# Stepwise edits to a minibinder against Cas2

The target is the CRISPR-associated endoribonuclease Cas2, a protein that helps microbes capture foreign DNA as immune memory. The site is mostly a face of β-strands and the loops around them, and the binder is a helical protein of 89 residues.

Target sequence: MLILVTYDVRTSSIGGTKRLRKVSKICQNYGQRVQNSVFECIVDSAQFTELKYTLEKTIDVQEDSLRFYRLGENHKNKVTHIGTKESIDIEDPLIF

Starting binder: HHHHSEEEEKEALKALKKVLKRMIKKGLISKEDAKKLLRIIKKLGISPVKVIKLAKKYSLRQFKGLVFFMLTAAKKGKEQDIIDFFREQ

A model of the two together, with the target as the first chain:
């Protein structure tokens, strides 16, 4: 299956730059970068479960977020979200 | 469920263009990516009202993720995934 992994790590938080580096490195084990904080991964069901678990343990769910978009016909629940759903104002200076 | 007037669609498209312009300024997406997104939305009949509703709920980086989902789906010939996503919104 094709999974697009997107993440938003708050690097201004304590440990944020370390978490960002770890998230990026984990994603590289499963796929290729499309853009900053966006990876394209080709995985089976077991690998997808492992990817979600590993990334969830790496982020801070109070500061960071993950989204997994499933690409392919006949998929239901196209999006899985983990972490903060807080809407960040347009004044967010953090680029990652 | 909601049938949006032509005026609501126009205002939403204007608002979406403003969001995309801000994302370009911040280096989150390119001008080319923004143009491709707008073309995909028009081609697939995706309501700009639905798109801007998500942009207001998401952070700019989360919205960047949605943008690249749509761009990647279109590039891979999986435009039905985009239609299905917005049908569930």
């Amino acid at each position: 299956m094709l999974i697009l992994v997107t993440y938003d790590v708050r690097t201004s938080s304590i440990g944020g730059t370390k978490r960002l580096r770890k998230v990026s490195k984990i994603c590289q084990n499963y796929g290729q970068r499309v853009q900053n904080s966006v990876f394209e991964c080709i995985v089976d069901s077991a690998q997808f479960t492992e990817l979600k678990y590993t990334l969830e343990k790496t982020i801070d769910v109070q500061e960071d977020s993950l989204r997994f978009y499933r690409l392919g016909e006949n998929h239901k629940n196209k999006v899985t979200h983990i972490g903060t759903k807080e809407s960040i104002d347009i004044e967010d200076p953090l680029i990652f | 469920h909601h049938h949006h007037s032509e005026e609501e669609e126009k205002e939403a498209l204007k608002a979406l263009k403003k969001v995309l312009k801000r994302m370009i300024k911040k280096g989150l997406i390119s001008k080319e990516d923004a143009k491709k997104l707008l073309r995909i939305i028009k081609k697939l009949g995706i309501s700009p009202v639905k798109v801007i509703k998500l942009a207001k709920k998401y952070s700019l980086r989360q919205f960047k993720g949605l943008v690249f989902f749509m761009l990647t789906a279109a590039k891979k010939g999986k435009e039905q995934d985009i239609i299905d996503f917005f049908r569930e919104q």

Nothing here has been measured: the structures and all effects on binding are computed. Each step edits the binder and is compared with the working design, the best one so far.

## 1. Tyr58→Trp

Binder Tyr58, in the loop before helix 4, lies against target Arg67 and hydrogen-bonds to it. Under Tyr58→Trp, the predicted interface becomes neither stronger nor weaker. Tryptophan keeps the packing without the hydrogen bond, suggesting that this bond is dispensable. The edit is not kept.

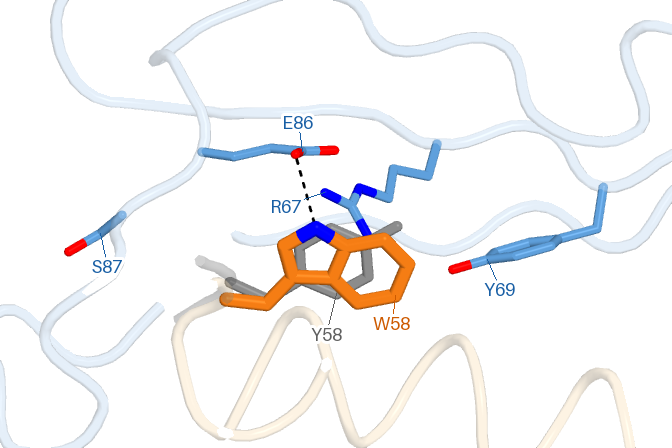
Tyr58→Trp near target Arg67 and Tyr69, with the old side chain gray, the new one orange and target residues blue. Each close-up shows one of several predicted models, with close polar atoms joined by dashes; the description keeps to bonds found in a majority of the models.

## 2. Phe69→Thr + Asp81→Glu + Phe85→Leu

Binder Phe69, in helix 4, rests on target Tyr69 and Leu71. In helix 5, Phe85 meets target Val79, while Asp81 contacts target Leu71, hydrogen-bonds to the Gly72 backbone and forms a salt bridge with target Lys78. The combination is worth a look because it severely impairs predicted binding. The variant cannot be placed reliably. Removing both aromatic rings may strip the cover from a hydrophobic patch, but no edit can be singled out, and all are dropped.

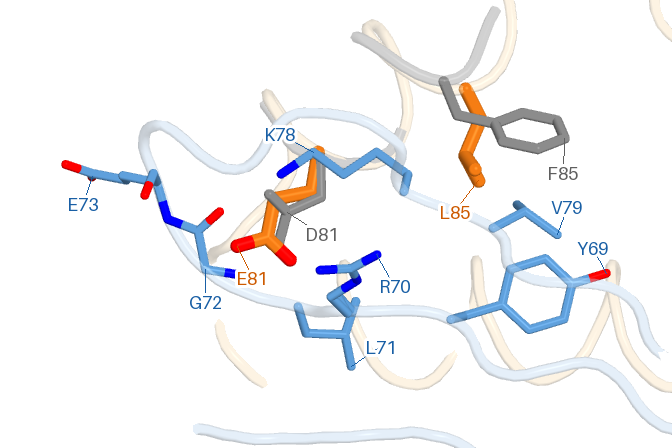
Asp81→Glu + Phe85→Leu overlaid on the earlier pose, near target Leu71, Lys78 and Val79.

## 3. Asp81→Lys

Here binder Asp81, the partner of target Gly72 and Lys78, changes alone. Predicted affinity is far lower than for the working design, and no dependable pose emerges. The reversed charge probably replaces attraction to target Lys78 with repulsion. Asp81 stays.

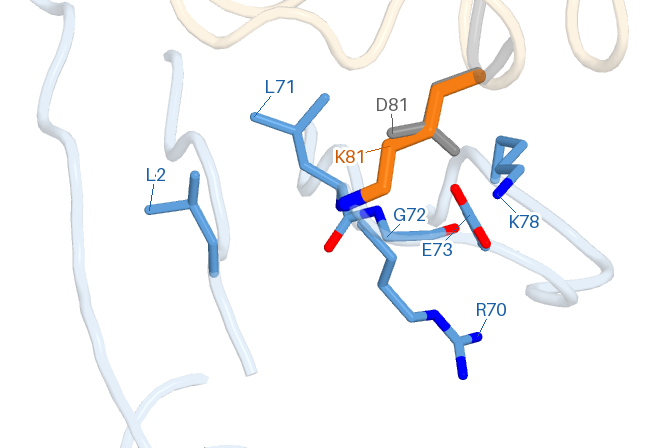
Asp81→Lys overlaid on the earlier pose, near target Gly72 and Lys78.

## 4. Glu88→Asn

Binder Glu88, at the end of helix 5, grazes target Lys76, Asn77 and Lys78. With Glu88→Asn, predicted binding stays put. Asparagine only brushes target Lys76, so a negative charge at this rim seems to add little despite the nearby lysines. The edit is set aside.

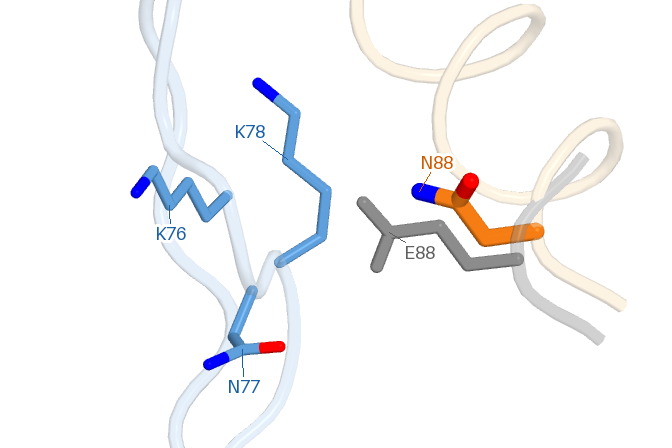
Glu88→Asn beside target Lys76, Asn77 and Lys78.

## 5. Gly65→Thr

Binder Gly65, in helix 4, is in light contact with target Leu4, Thr6 and Tyr69. Under Gly65→Thr, the modelled interface becomes much weaker, and the binder's position is uncertain. The helix probably lies too close to the strands here to admit a branched side chain. Glycine is retained.

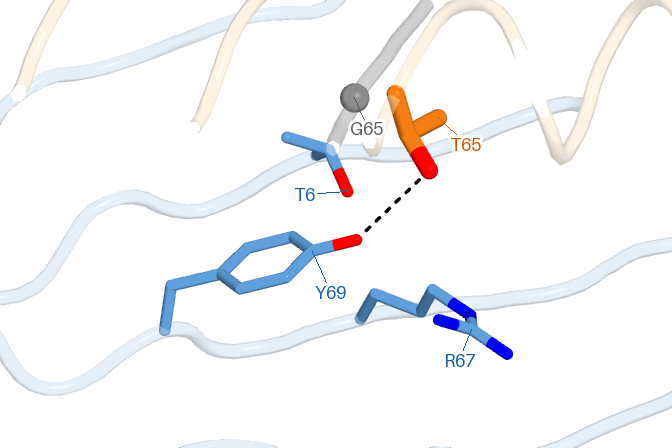
Gly65→Thr near target Thr6, Arg67 and Tyr69.

## 6. Arg22→Phe + Lys26→Arg + Ser59→Phe

In binder helix 1, Arg22 skims target Ile90 and Lys26 has no lasting contact. Ser59, in the loop before helix 4, hydrogen-bonds to target Asp8. The set merits a look because it impairs predicted binding. No trustworthy pose results. Phenylalanine cannot reproduce the serine's bond, which may matter, although the edits are not separated. None is kept.

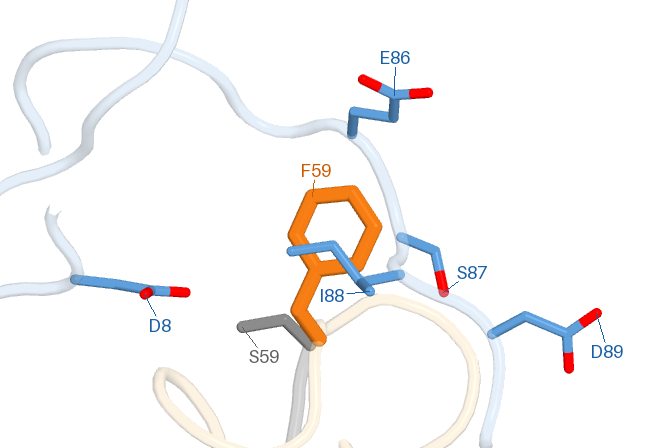
Ser59→Phe overlaid on the earlier pose, near target Asp8 and Ser87.

## 7. Asp84→Ser

Binder Asp84, in helix 5, lightly touches target Lys78. The variant's predicted affinity is similar to that of the working design, and serine makes the same glancing contact. Elsewhere, binder Ser59 gains contact with target Ser87, while binder Lys64 and Phe68 lose packing on target Gln35 and Val34, respectively. Unlike Asp81, this aspartate appears peripheral. The edit is not adopted.

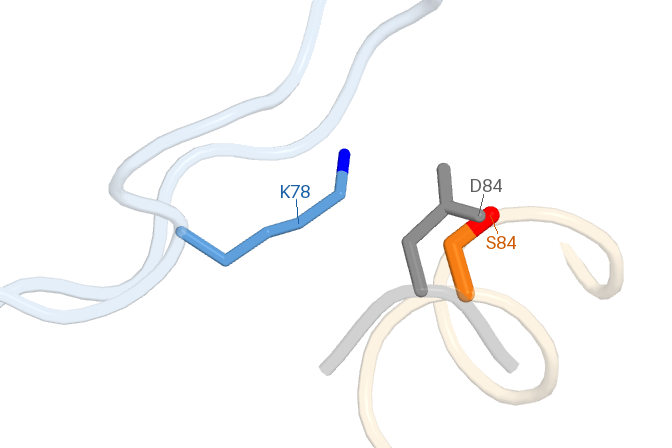
Asp84→Ser beside target Lys78.

## 8. Leu66→Ile

Binder Leu66, in helix 4, just reaches target Tyr69. With Leu66→Ile, predicted binding goes down, and the pose is left in doubt. So faint a contact does not explain the loss, though leucine's shape may suit the local helix packing better. Leucine stays.

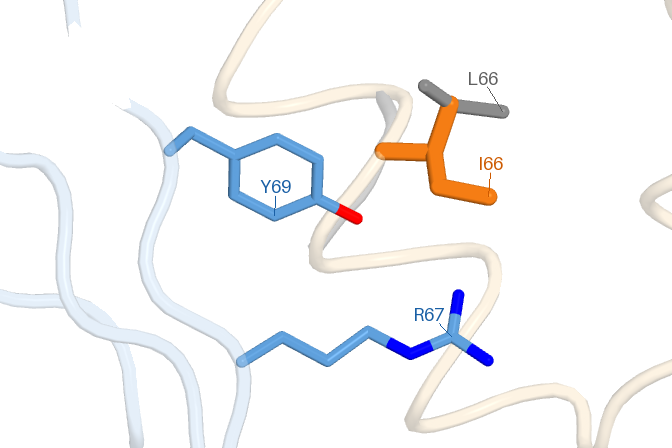
Leu66→Ile overlaid on the earlier pose, near target Arg67 and Tyr69.

## 9. Phe68→Leu

Binder Phe68, in helix 4, covers target Val34, Gln35 and Val38. Under Phe68→Leu, the computed interface becomes weaker, with no reliable placement. Leucine is also hydrophobic but probably lacks the reach and flat face to span this patch. The edit is dropped.

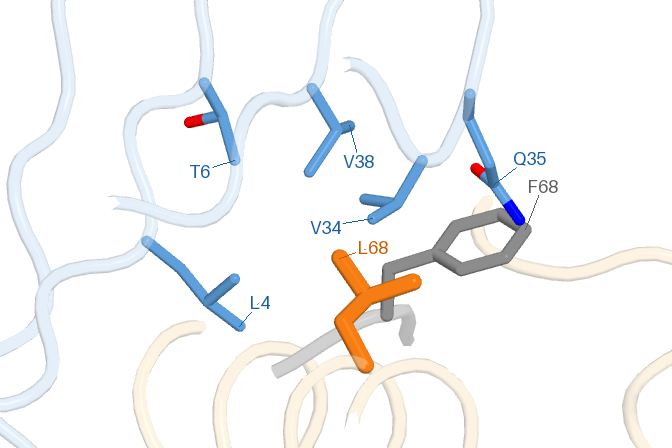
Phe68→Leu near target Val34, Gln35 and Val38.

## 10. Arg22→Val

Binder Arg22, which skims target Ile90 from helix 1, now changes alone. The edit is worth a look because it does not move predicted binding. Valine makes no persistent target contact, and binder Phe68 loses its packing on target Val38. The arginine seems to contribute little, but the working design is unchanged.

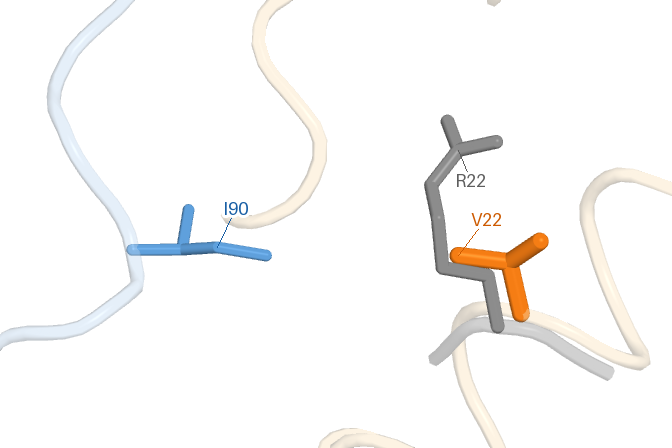
Arg22→Val near target Ile90.

## 11. Phe68→Tyr

This edit adds a hydroxyl to the binder ring lying over target Val34, Gln35 and Val38. Predicted affinity is far higher than for the working design. Tyr68 stacks against target Gln35 and hydrogen-bonds to it, though it no longer packs on the valines. Binder Arg22 also gains contact with target Pro93, and binder Phe85 with target Tyr69. A ring with a polar tip plausibly suits this partly polar patch. The variant becomes the working design.

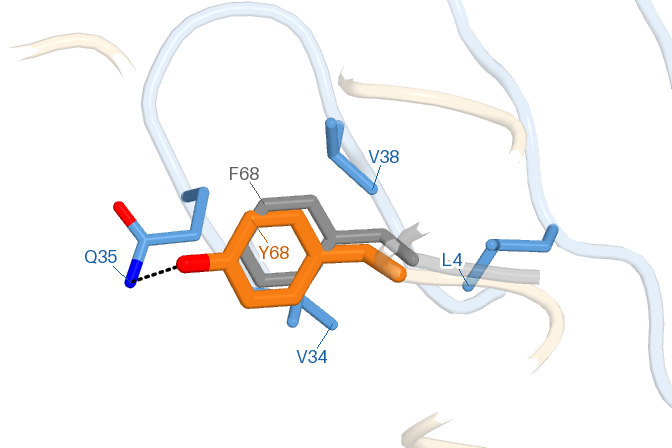
Phe68→Tyr near target Leu4, Val34, Gln35 and Val38.

## 12. Gln62→Met + Gly65→Gln + Leu66→Met

All these positions lie in binder helix 4. Gln62 hydrogen-bonds to target Thr6 and Ser65 and lies against Asp8 and Arg67. Gly65 sits near target Leu4, Thr6, Val38 and Tyr69, the last of which Leu66 also grazes. With these edits, predicted binding falls sharply, and no credible pose is found. Lost hydrogen bonds at 62 and crowding at 65 are both plausible causes, but their shares are unknown. The set is discarded.

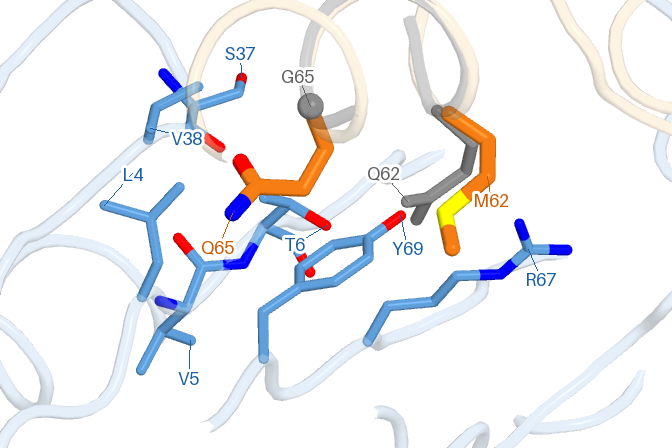
Gln62→Met + Gly65→Gln overlaid on the earlier pose, near target Thr6, Val38 and Arg67.

## 13. Thr72→Ile

Binder Thr72, in helix 4, makes only loose contact with target Leu4, Val34, Glu40 and Leu71. Under Thr72→Ile, the predicted interface becomes stronger. Isoleucine settles against target Leu4 and Val34, although binder Phe85 loses its packing on target Tyr69. The larger, nonpolar side chain probably fills this hydrophobic spot better. The edit is carried forward.

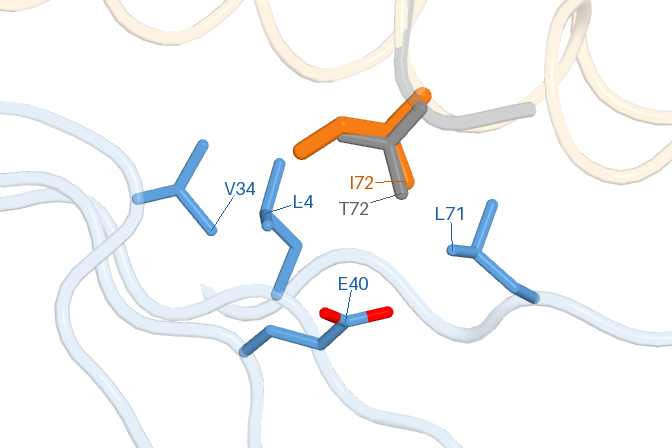
Thr72→Ile among target Leu4, Val34, Glu40 and Leu71.

## 14. Glu7→Lys

Binder Glu7, in helix 1, has no consistent contact with the target. The edit is worth noting because it leaves predicted binding about where it was. Lysine makes no steady contact either, so charge this far from the interface appears unimportant. The edit is not kept.

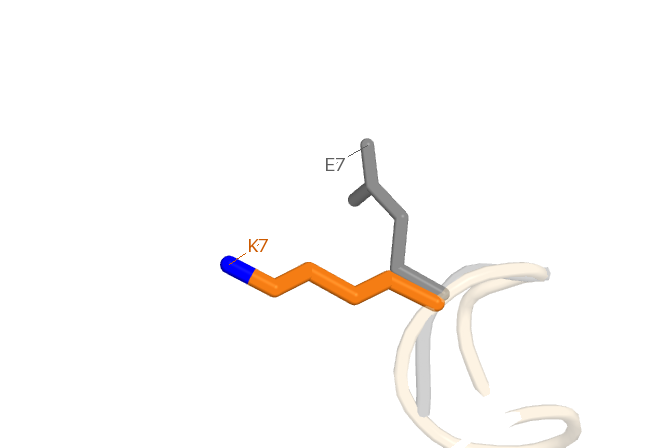
Glu7→Lys, with no target residue close enough to be drawn.

## 15. Leu66→Trp

Binder Leu66 still only brushes target Tyr69. The variant's predicted affinity is lower than that of the working design. Tryptophan reaches target Arg67, Tyr69 and Val79, with a backbone hydrogen bond to Tyr69. However, binder Tyr58 and Ser59 lose their hydrogen bonds to target Arg67 and Asp8, and binder Gln62 trades its packing on Arg67 for new backbone-mediated bonds. The bulky ring may displace its neighbours. With isoleucine also disfavored, this position seems sensitive to shape, and leucine remains.

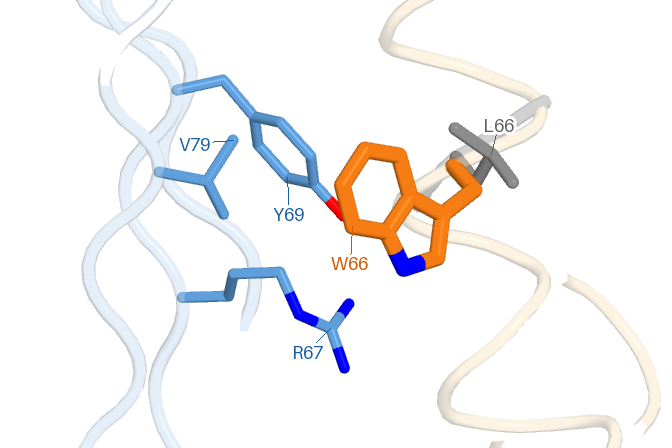
Leu66→Trp near target Arg67, Tyr69 and Val79.

## 16. Lys64→Val

Binder Lys64, in helix 4, rests on target Gln35 and hydrogen-bonds to the Asn36 backbone. With Lys64→Val, predicted binding holds steady. Valine only grazes target Gln35, and binder Asp81 loses packing on target Gly72. Binder Lys56 and Lys78 gain contacts with target Ile95 and Gly72, respectively, which may compensate. The edit is set aside.

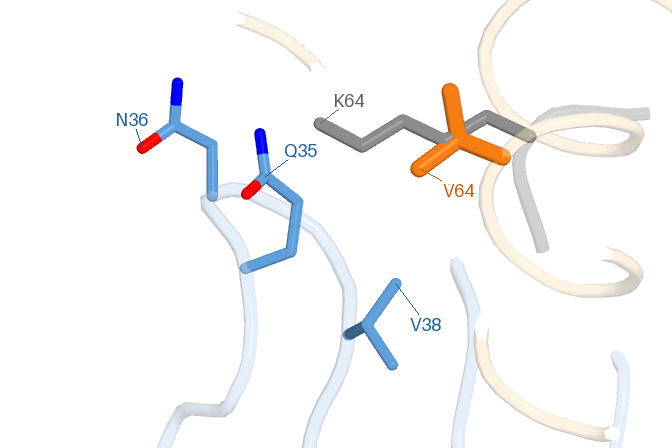
Lys64→Val near target Gln35, Asn36 and Val38.

## 17. Tyr68→Phe

Binder Tyr68 now lies against target Gln35 without the hydrogen bond seen in step 11. Under the reversion to phenylalanine, the modelled interface becomes weaker. Phe68 contacts target Val34 and Gln35, and binder Phe85 regains target Tyr69. These contacts do not explain the loss, but the hydroxyl is again favored, perhaps because it suits the polar surroundings even without a fixed bond. Tyrosine stays.

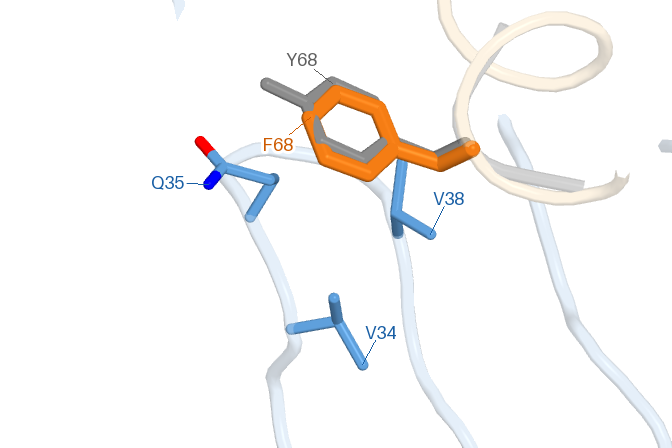
Tyr68→Phe near target Val34, Gln35 and Val38.

## 18. Lys26→Trp + Arg61→Val + Tyr68→Thr

In the working design, binder Lys26 meets target Ile90 and forms a salt bridge with Glu91. Binder Arg61, in helix 4, pairs with target Asp8, and Tyr68 covers target Gln35. The combination deserves a look because it impairs predicted binding. Trp26 has no lasting contact, Val61 touches Asp8 without a salt bridge, and Thr68 shifts to target Val38. New packing by binder Gln62, Leu66 and Asp84 apparently cannot offset the lost ring and charge pairs, whose separate effects are unresolved. The edits are dropped.

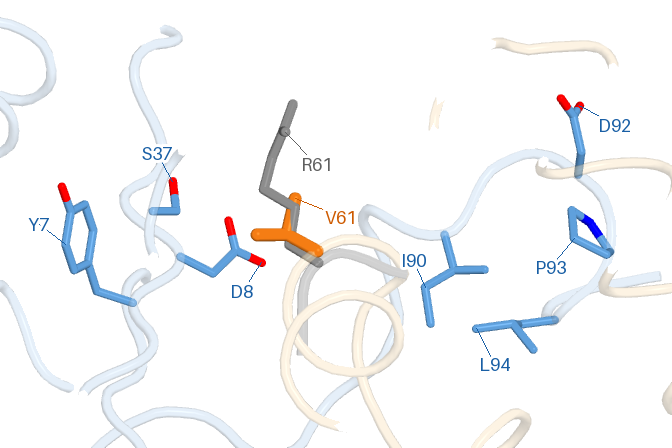
Arg61→Val near target Tyr7, Asp8 and Ser37.

## 19. Ala15→Leu + Lys56→Arg + Tyr58→Leu

Binder Ala15, in helix 1, and Lys56, in helix 3, have no steady target contact in the working design. Tyr58 lies against target Arg67 and hydrogen-bonds to it. Predicted affinity is higher for the variant. Leu15 remains off the interface, Leu58 keeps the packing on Arg67, and binder Phe85 regains target Tyr69. The Arg56 backbone hydrogen-bonds to target Ser87, as that of Lys56 did in the starting design. These modest shifts do not pinpoint the cause, and the edits are carried forward together.

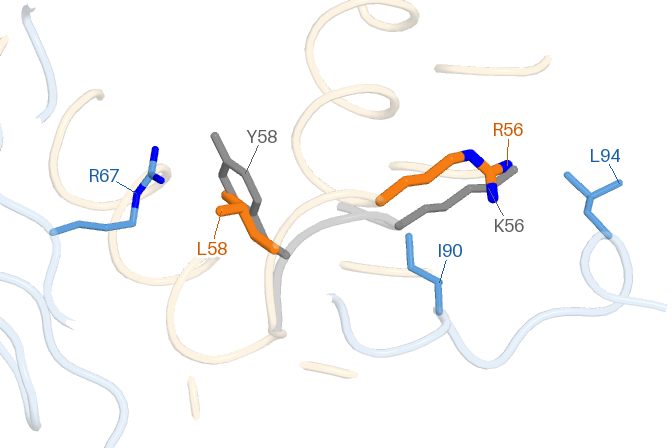
Lys56→Arg + Tyr58→Leu near target Arg67, Ile90 and Leu94.

## The final design

The best design overall comes from step 19 and carries Ala15→Leu + Lys56→Arg + Tyr58→Leu + Phe68→Tyr + Thr72→Ile. It is predicted to bind far better than the starting design, and its interface is modelled with confidence.

Final binder: HHHHSEEEEKEALKLLKKVLKRMIKKGLISKEDAKKLLRIIKKLGISPVKVIKLARKLSLRQFKGLVYFMLIAAKKGKEQDIIDFFREQ

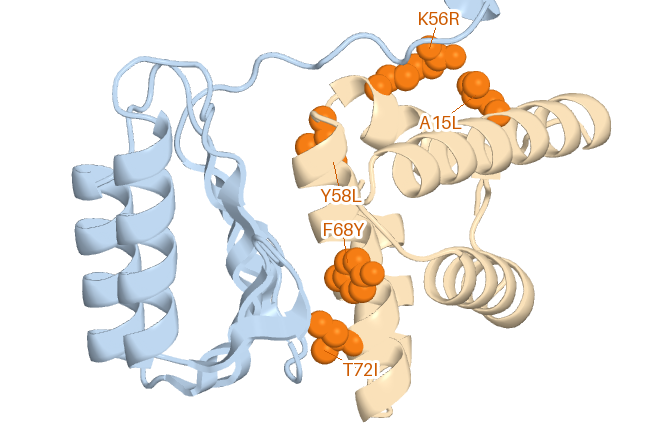
The final complex, with the target pale blue, the binder pale orange and side chains that differ from the start as orange spheres.

## What the target wants from a binder

The predictions favor a helix laid closely along the target's strands. Single edits support binder Tyr68 against target Gln35, Ile72 on target Leu4 and Val34, glycine at 65 and leucine at 66. On the adjacent helix, they favor Asp81 facing target Lys78 and the Gly72 backbone.

The final model also has binder Phe69 and Phe85 covering target Tyr69, Leu71 and Val79, binder Ser59 and Arg61 engaging target Asp8, and binder Gln62 hydrogen-bonding to target Thr6 and Ser65. These were changed only in groups, so the evidence for each is weaker. Binder Lys76 pairs with target Glu40 but was never varied. Position 58 appears to need no hydrogen bond to target Arg67, and binder positions 7, 22, 64, 84 and 88 tolerate the single edits tried.

The predictions argue against added bulk at 65, isoleucine or tryptophan at 66, loss of the ring or hydroxyl at 68, and positive charge at 81. They do not reward extra contact that comes at the cost of neighbouring interactions.